# Antibody Fv replacements against nuclear transport factor 2

Target, nuclear transport factor 2 from Cyanobacteriota: MTAAIDLPASFHREPTIHRYFESFNRQEFTTTASLFAPDGALLAPFEDPVVGYAAILDYLQREAPGMEANPRGLETTADVDAEADDLKGHRQIIVKGSVKAVVFNVNVAWTFQLDADDRIQRVRVKLLASLEDLIQFRPQPVGEKP

Starting Fv, numbered sequentially along each chain: VH: QVQLKQSDAELVKPGASVKISCKASGYTSIYYIMHWVKQKPEQGLDWIGYIRFRTGEAKYNEKFKDKVTLTADKSSSTASMHLNSLTSEDSAVYFCKRGSMSGIYWGQGTTLTVSS VL: DILMTQSHKFMSTSVGDRVSITCKASQDHNEIIAWYQQKPGRSPKVLIYSANNRYTGVPDRFTGSGSGTDFTLTISNVQSEDLTDYFCQQYDDGTDTFGVGTKLELK

Co-folded model of the target and the binder:
């Protein structure tokens, strides 16, 4: 029996992100994919960006069963360096926590970039190696050069 | 379950070219990034490069950029590595490798022997 | 590019012992390090990811540790099947770089 995961109270200030983790952990992946902008992208570790509702839904249905996301904290864009993977006109929220998967249990950072309608334009999932790395994480740019 | 199946061992002459393939089964998508690794006998692992299935874009270790050309066929979920102008230094086992949040997957290896 | 150095190409040990295999990165701030075991004629098998997390199915006698530039794979209570090759790997900017390997041999 799987109980619903209670998210930290700070997540109520960000309804899209709250619903992302809630639906992800309930395996309600149609809900999770619907939170993205029409051309929104999910940037998972080790893979090319997954773009658009149909592709994101297919990816989640194949890769995410059995995963549990445990977000622990949330930080808004007020402190984000303009040099980061910032999309013009979008706000950025960084969530840190862990993911338990079938073969992995890792610390991660989710970098969400939301459009003006609070839809996910991009979310990057970055693996974190140590506690010190939680402070110094580097987002990976989309479309890596050769 | 993702599986990576590589083409059979090759015995070739110096100066020839060869193609080594890697076919993915299980979860297959255009969002794959496939890495290639070289291992000479009793030696370490040497990263060759990667290819993106979605775009066909490849990135190469500088050491291999004039030796290797990477291609990918999205419709068959097959990545290929083309090695040109073979010498005895190219004799090695070559691996394809893919990682995801569901696991880290290696092909079984393809042994290339370059012999006169 | 980050170079990974394994200073001992060969290490001798006995069954039942504890052995530590080291790996050094050329730059500070490496985020992802993995350890692999490779038996002759086989593809590498991941043991440790993210410096200190065991991959599913890996016995708890295998422990990863370290931070910054210095990383260690420790094998407690060495078994005969552990007498094989070990490689460290780091991920940086979408690339993979590997150490040259350490062969663990019977003393």
């Amino acid at each position: 029996m799987t109980a619903a995961i209670d998210l930290p109270a700070s997540f109520h200030r960000e309804p899209t992100i709250h619903r992302y983790f809630e639906s992800f952990n309930r395996q309600e992946f149609t809900t999770t994919a619907s939170l993205f902008a029409p051309d929104g992208a999910l940037l998972a570790p080790f893979e090319d960006p997954v773009v658009g509702y149909a592709a994101i839904l297919d990816y989640l249905q194949r890769e995410a069963p059995g995963m549990e996301a445990n977000p622990r904290g949330l930080e808004t864009t007020a402190d984000v360096d303009a040099e980061a993977d910032d999309l013009k006109g979008h706000r950025q929220i960084i969530v840190k926590g862990s993911v338990k998967a079938v073969v992995f249990n890792v610390n991660v950072a989710w970098t969400f970039q939301l459009d003006a309608d609070d839809r996910i334009q991009r979310v990057r999932v970055k693996l974190l190696a140590s506690l010190e790395d939680l402070i110094q994480f580097r987002p990976q740019p989309v479309g890596e050069k050769p | 379950q993702v599986q990576l199946k590589q083409s059979d061992a090759e015995l070739v002459k110096p100066g020839a070219s060869v193609k080594i393939s890697c076919k993915a089964s299980g979860y297959t998508s255009i969002y794959y990034i496939m890495h290639w690794v070289k291992q000479k006998p009793e030696q370490g692992l040497d990263w060759i490069g990667y290819i993106r299935f979605r775009t066909g874009e490849a990135k190469y270790n500088e050491k291999f950029k004039d030796k290797v050309t990477l291609t990918a066929d999205k419709s068959s979920s097959t990545a290929s590595m083309h090695l040109n102008s073979l010498t005895s230094e190219d004799s090695a086992v070559y691996f394809c490798k893919r990682g995801s949040m569901s696991g880290i997957y290696w092909g079984q290896g393809t042994t290339l022997t370059v012999s006169s | 590019d980050i170079l990974m150095t394994q200073s001992h190409k060969f290490m001798s040990t006995s069954v039942g012992d504890r052995v530590s295999i080291t790996c050094k990165a050329s730059q500070d701030h490496n985020e992802i390090i993995a350890w692999y075991q490779q038996k002759p004629g086989r593809s590498p098998k991941v043991l440790i990811y993210s410096a200190n997390n065991r991959y599913t199915g890996v016995p708890d006698r295998f422990t990863g540790s370290g931070s910054g530039t210095d990383f260690t794979l420790t094998i407690s209570n060495v078994q005969s099947e552990d007498l094989t090759d070990y490689f460290c790997q780091q991920y940086d900017d979408g690339t993979d770089t590997f150490g040259v390997g350490t062969k663990l041999e019977l003393k």

All structures and outcomes below were computed rather than measured, with effects judged at the predicted interface.

## Heavy-chain Gly99→Asn / light-chain Gly94→Tyr

Binding under these replacements was predicted to improve. In CDR-H3, Asn99 packed against target Phe46, which glycine had only grazed, while Tyr94 in CDR-L3 made slight new contact with target Glu144 and Lys145. The pose shifted, and heavy-chain Met101 gained packing on target Val106. Added side chains may have filled space that the glycines left empty, though neither could be credited alone. This candidate became the baseline.

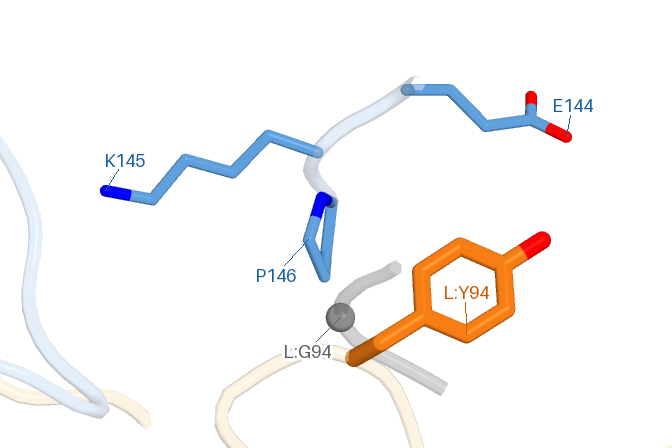
Light-chain Gly94→Tyr near target Glu144, Lys145 and Pro146, with the old residue in gray, the new in orange and the target in blue. Throughout, dashed lines are the polar contacts of just the one model drawn; only those that persist from model to model count as bonds in the text.

## Heavy-chain Met101→Ile / Ser102→Phe

With this CDR-H3 pair, predicted affinity held roughly steady. Ile101 kept methionine's contacts with target Pro45 and Val106 but lost Val99 and Leu127. Phe102 packed on target Met67, Ala101 and Phe104, where serine had made little contact. The bridge from heavy-chain Arg98 to target Glu63 and some light-chain packing disappeared, so gains and losses may have cancelled. The baseline was retained.

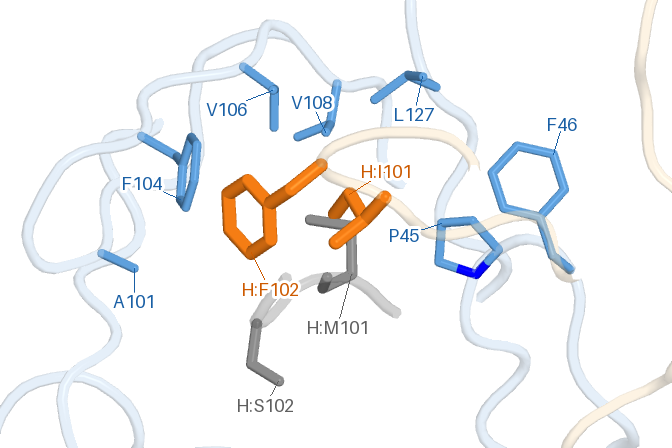
Heavy-chain Met101→Ile / Ser102→Phe among target Pro45, Ala101, Phe104, Val106 and Leu127.

## Heavy-chain Tyr27→Phe / Arg52→Ser

According to the model, these replacements likely diminished binding. Tyr27 in CDR-H1 had rested on target Arg62 and Glu63, whereas phenylalanine made no stable contact. In CDR-H2, Ser52 offered target Asp48 a hydrogen bond in place of arginine's packing and salt bridge, plausibly a poorer match for a carboxylate. The pair was discarded.

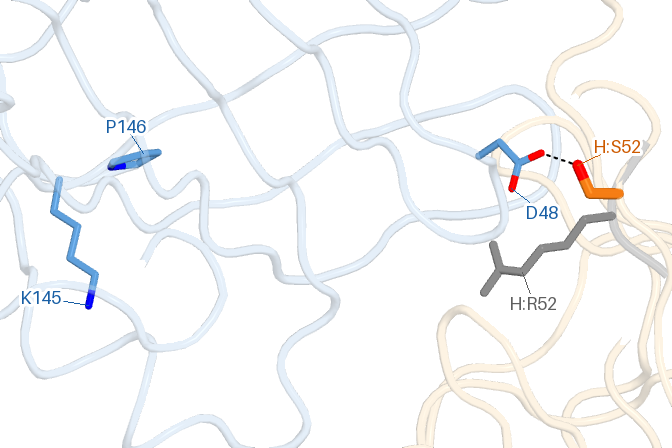
Heavy-chain Arg52→Ser beside target Asp48.

## Heavy-chain Ser100→Ile / light-chain Asp93→Leu

Binding under this pair was predicted to be severely impaired. Ile100, like serine, stayed at the margin of target Phe46. In CDR-L3, Leu93 packed on target Phe46 and Glu47, a closer contact than aspartate had made, but heavy-chain Arg98 lost its salt bridge to target Glu63. That loss and a nonpolar group beside Glu47 may have outweighed the packing. The baseline stood.

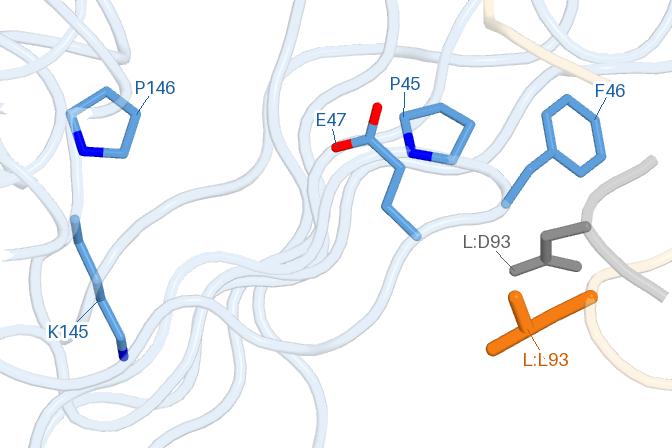
Light-chain Asp93→Leu near target Pro45, Phe46 and Glu47.

## Heavy-chain Arg52→Asp / Thr55→Ser

When CDR-H2 was modified in this way, predicted affinity fell sharply. No reliable pose emerged, so new contacts could not be assigned. Thr55 had made no stable contact, but Arg52 had paired with target Asp48, making repulsion between two aspartates a plausible cause. Neither replacement was kept.

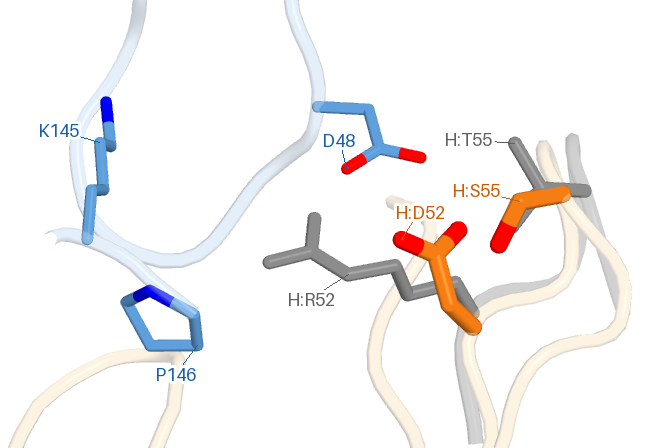
Heavy-chain Arg52→Asp / Thr55→Ser near target Asp48, with the variant superimposed on the baseline pose.

## Heavy-chain Arg54→Gly / light-chain Asp93→Glu

The model indicated that this pair likely weakened binding greatly. Gly54 in CDR-H2 gave up arginine's salt bridge and packing with target Asp48, and heavy-chain Tyr31 also stopped packing there. The longer Glu93 reached target Arg124, but this new salt bridge apparently did not compensate. The baseline was unchanged.

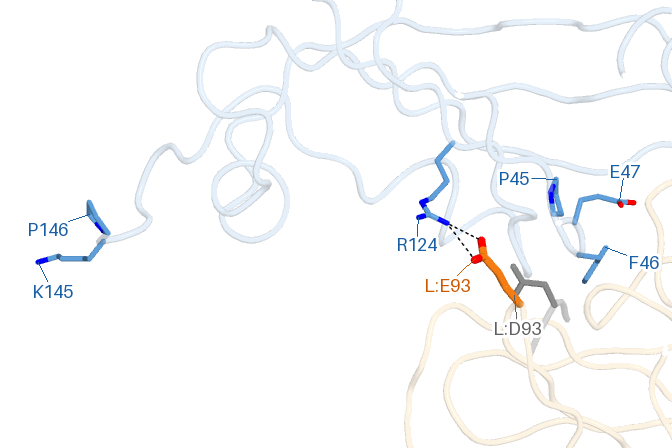
Light-chain Asp93→Glu with target Phe46, Glu47 and Arg124.

## Heavy-chain Ile33→Phe / Arg98→Asn

Binding under these replacements was computed to be strongly impaired, and the complex could not be placed with confidence. Ile33 in CDR-H1 had packed on target Glu47, while Arg98 in CDR-H3 had bridged target Glu47 and Glu63. Neutral asparagine cannot supply that charge pairing, and the larger ring may have crowded Glu47. The candidate was set aside.

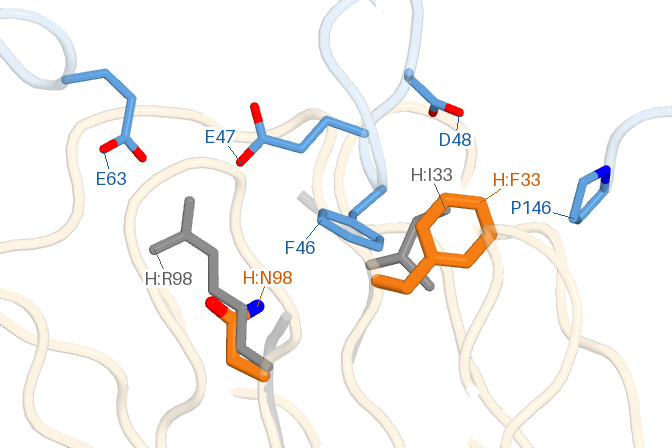
Heavy-chain Ile33→Phe / Arg98→Asn near target Glu47 and Glu63, with the variant overlaid on the baseline pose.

## Heavy-chain Tyr27→Phe / Tyr31→Asn

With both CDR-H1 tyrosines replaced, modelled affinity dropped steeply. Phe27 again lost contact with target Arg62 and Glu63, suggesting a role for the hydroxyl. Asn31 preserved the backbone hydrogen bond and packing with target Asp48 but no longer covered Pro49 and Val50, a nonpolar surface probably better suited to a ring. Both tyrosines were retained.

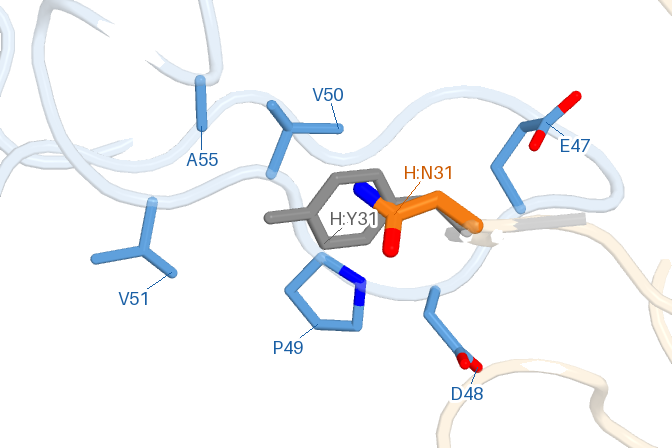
Heavy-chain Tyr31→Asn beside target Asp48, Pro49 and Val50.

## Heavy-chain Ile104→Leu / light-chain His29→Asp

By the model's estimate, this pair likely enhanced binding. Leu104 in CDR-H3 packed on target Phe104, as isoleucine had. Asp29 in CDR-L1 lightly touched target Lys145, a complementary charge, where histidine had made no stable contact. Elsewhere, heavy-chain Ser29 gained packing on target Tyr59 and Glu63 and a backbone hydrogen bond to the latter, although a few other packing contacts lapsed. The benefit may therefore have been indirect. This candidate became the baseline.

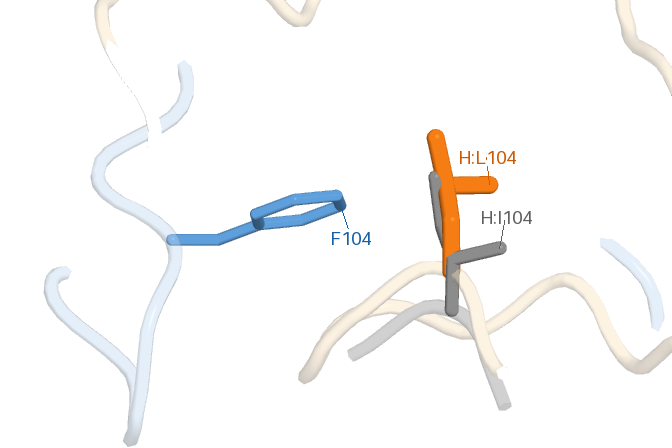
Heavy-chain Ile104→Leu against target Phe104.

## Heavy-chain Tyr31→Leu / light-chain Asp29→Lys

Binding under this pair was expected to be greatly impaired. Tyr31 had spanned target Asp48, Pro49, Val50 and Tyr59; leucine kept only Val50 and lost the backbone hydrogen bond to Asp48. Lys29 made no stable contact, possibly being repelled by target Lys145. Heavy-chain Ser29 also disengaged from target Tyr59 and Glu63, suggesting a wider loosening of CDR-H1. The baseline was kept.

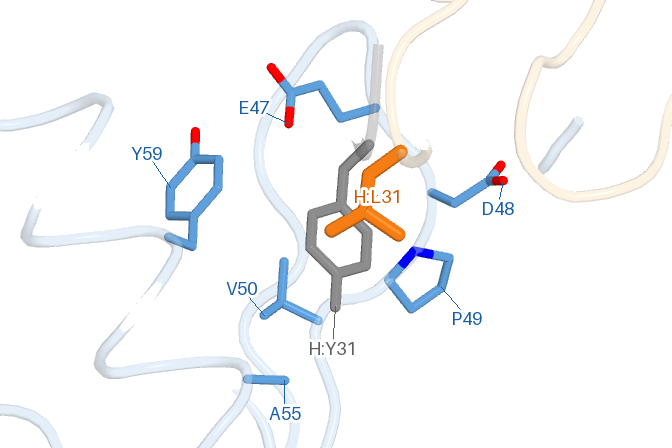
Heavy-chain Tyr31→Leu with target Asp48, Pro49, Val50 and Tyr59.

## Heavy-chain Tyr31→Asp / light-chain Ser50→Lys

After these replacements, predicted affinity fell markedly, and no dependable pose was obtained. Asp31 would have removed the ring and brought negative charge close to target Asp48. Lys50 in CDR-L2 would have placed a long, charged side chain where serine had skimmed the nonpolar target Val106 and Leu127. Either mismatch could have contributed, and the pair was dropped.

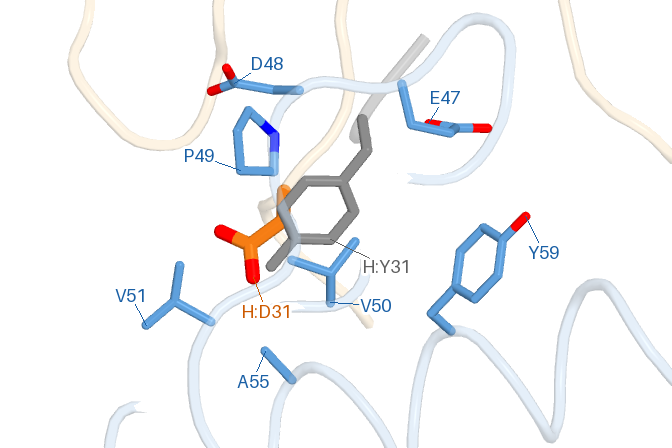
Heavy-chain Tyr31→Asp near target Asp48, Pro49, Val50 and Tyr59.

## Light-chain Ile32→Gln / Asp93→Pro

The model suggested that this pair likely reduced binding substantially. Ile32 in CDR-L1 had packed on target Leu127 and Ala129, whereas polar glutamine only brushed Leu127. Pro93 still packed on target Phe46 but lacked the hydrogen bond that Asp93 made to its backbone in this baseline. Several heavy-chain contacts also vanished, consistent with a looser overall fit. The baseline remained.

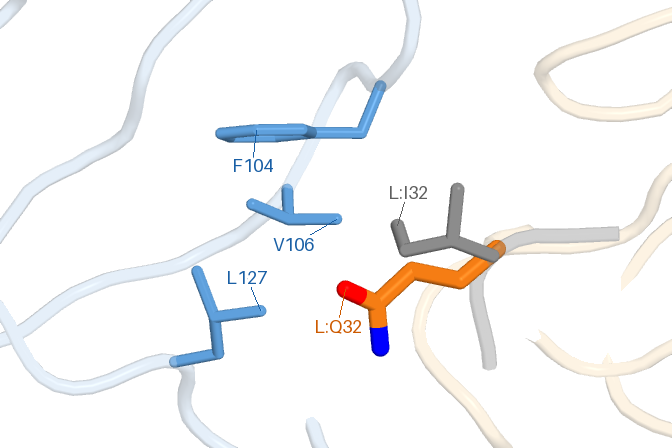
Light-chain Ile32→Gln near target Val106 and Leu127, with the baseline binder superimposed on the new pose.

## Heavy-chain Thr28→Pro / Phe53→Ile

Binding under these replacements was predicted to improve. Pro28 in CDR-H1 only skirted target Arg62 and Glu63, as threonine had, and neither residue at position 53 in CDR-H2 made stable contact. Packing returned between heavy-chain Arg54 and target Asp48 and between light-chain Thr56 and target Val103, while heavy-chain Tyr32 left target Glu47. Direct contacts did not explain the gain, though proline may have stiffened its loop. This candidate became the baseline.

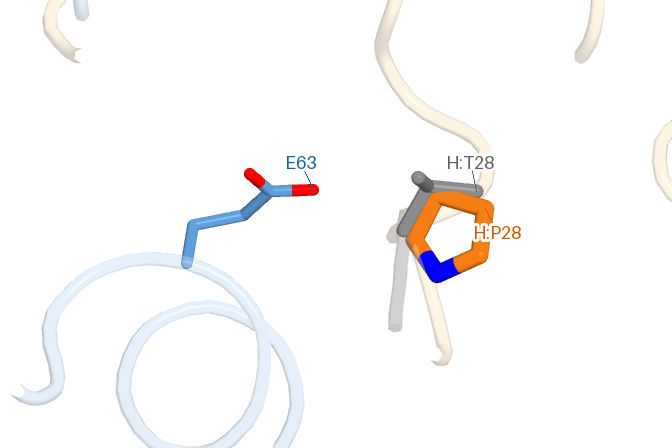
Heavy-chain Thr28→Pro beside target Glu63.

## Heavy-chain Tyr31→Leu / light-chain Glu31→Ile

With this pair introduced, computed affinity declined sharply. Leu31 this time kept the backbone hydrogen bond to target Asp48 and packed on Asp48 and Tyr59, but missed Pro49 and Val50. Light-chain Ile31, like glutamate, scarcely reached target Ala129. Heavy-chain Ser29 again lost target Tyr59 and Glu63, suggesting that the tyrosine ring helped seat CDR-H1. New contacts with target Val106 and Leu127 elsewhere apparently did not offset this, and the baseline was retained.

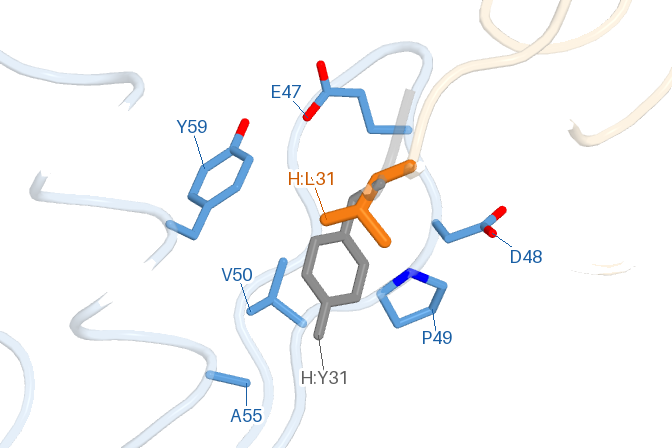
Heavy-chain Tyr31→Leu alongside target Asp48, Pro49, Val50 and Tyr59.

## Final design and target preferences

The best design carried heavy-chain Thr28→Pro / Phe53→Ile / Gly99→Asn / Ile104→Leu and light-chain His29→Asp / Gly94→Tyr. It was predicted to bind far better than the starting Fv, with a confidently modelled interface.

Final Fv: VH: QVQLKQSDAELVKPGASVKISCKASGYPSIYYIMHWVKQKPEQGLDWIGYIRIRTGEAKYNEKFKDKVTLTADKSSSTASMHLNSLTSEDSAVYFCKRNSMSGLYWGQGTTLTVSS VL: DILMTQSHKFMSTSVGDRVSITCKASQDDNEIIAWYQQKPGRSPKVLIYSANNRYTGVPDRFTGSGSGTDFTLTISNVQSEDLTDYFCQQYDDYTDTFGVGTKLELK

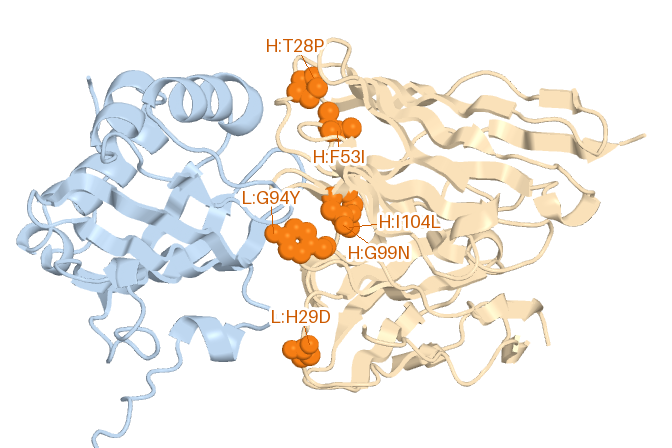
The final complex, with the target in pale blue, the binder in pale orange and side chains differing from the start as orange spheres.

The predictions favored positive charge against the target's acidic residues: heavy-chain Arg52 and Arg54 at Asp48, and heavy-chain Arg98 at Glu47 and Glu63. They also favored tyrosine at heavy-chain position 31, covering target Asp48, Pro49, Val50 and Tyr59, with heavy-chain Ser29 hydrogen-bonded to target Glu63.

Nonpolar target surfaces were matched by hydrophobic or aromatic side chains. Heavy-chain Met101 lay against target Pro45, Met67, Val99, Val108 and Leu127, and light-chain Ile32 against target Leu127 and Ala129. Heavy-chain Leu104 and light-chain Tyr49 and Tyr55 surrounded target Phe104, while heavy-chain Asn99 and light-chain Tyr91 packed on target Phe46.

Because replacements were made in pairs, individual effects remained inferences. The predictions nevertheless argued against removing the three arginines, placing acidic residues near target Asp48, making light-chain Ile32 polar, or replacing heavy-chain Tyr27, heavy-chain Tyr31 or light-chain Asp93. They favored modest changes around the main contacts that left this charge pairing and aromatic coverage intact.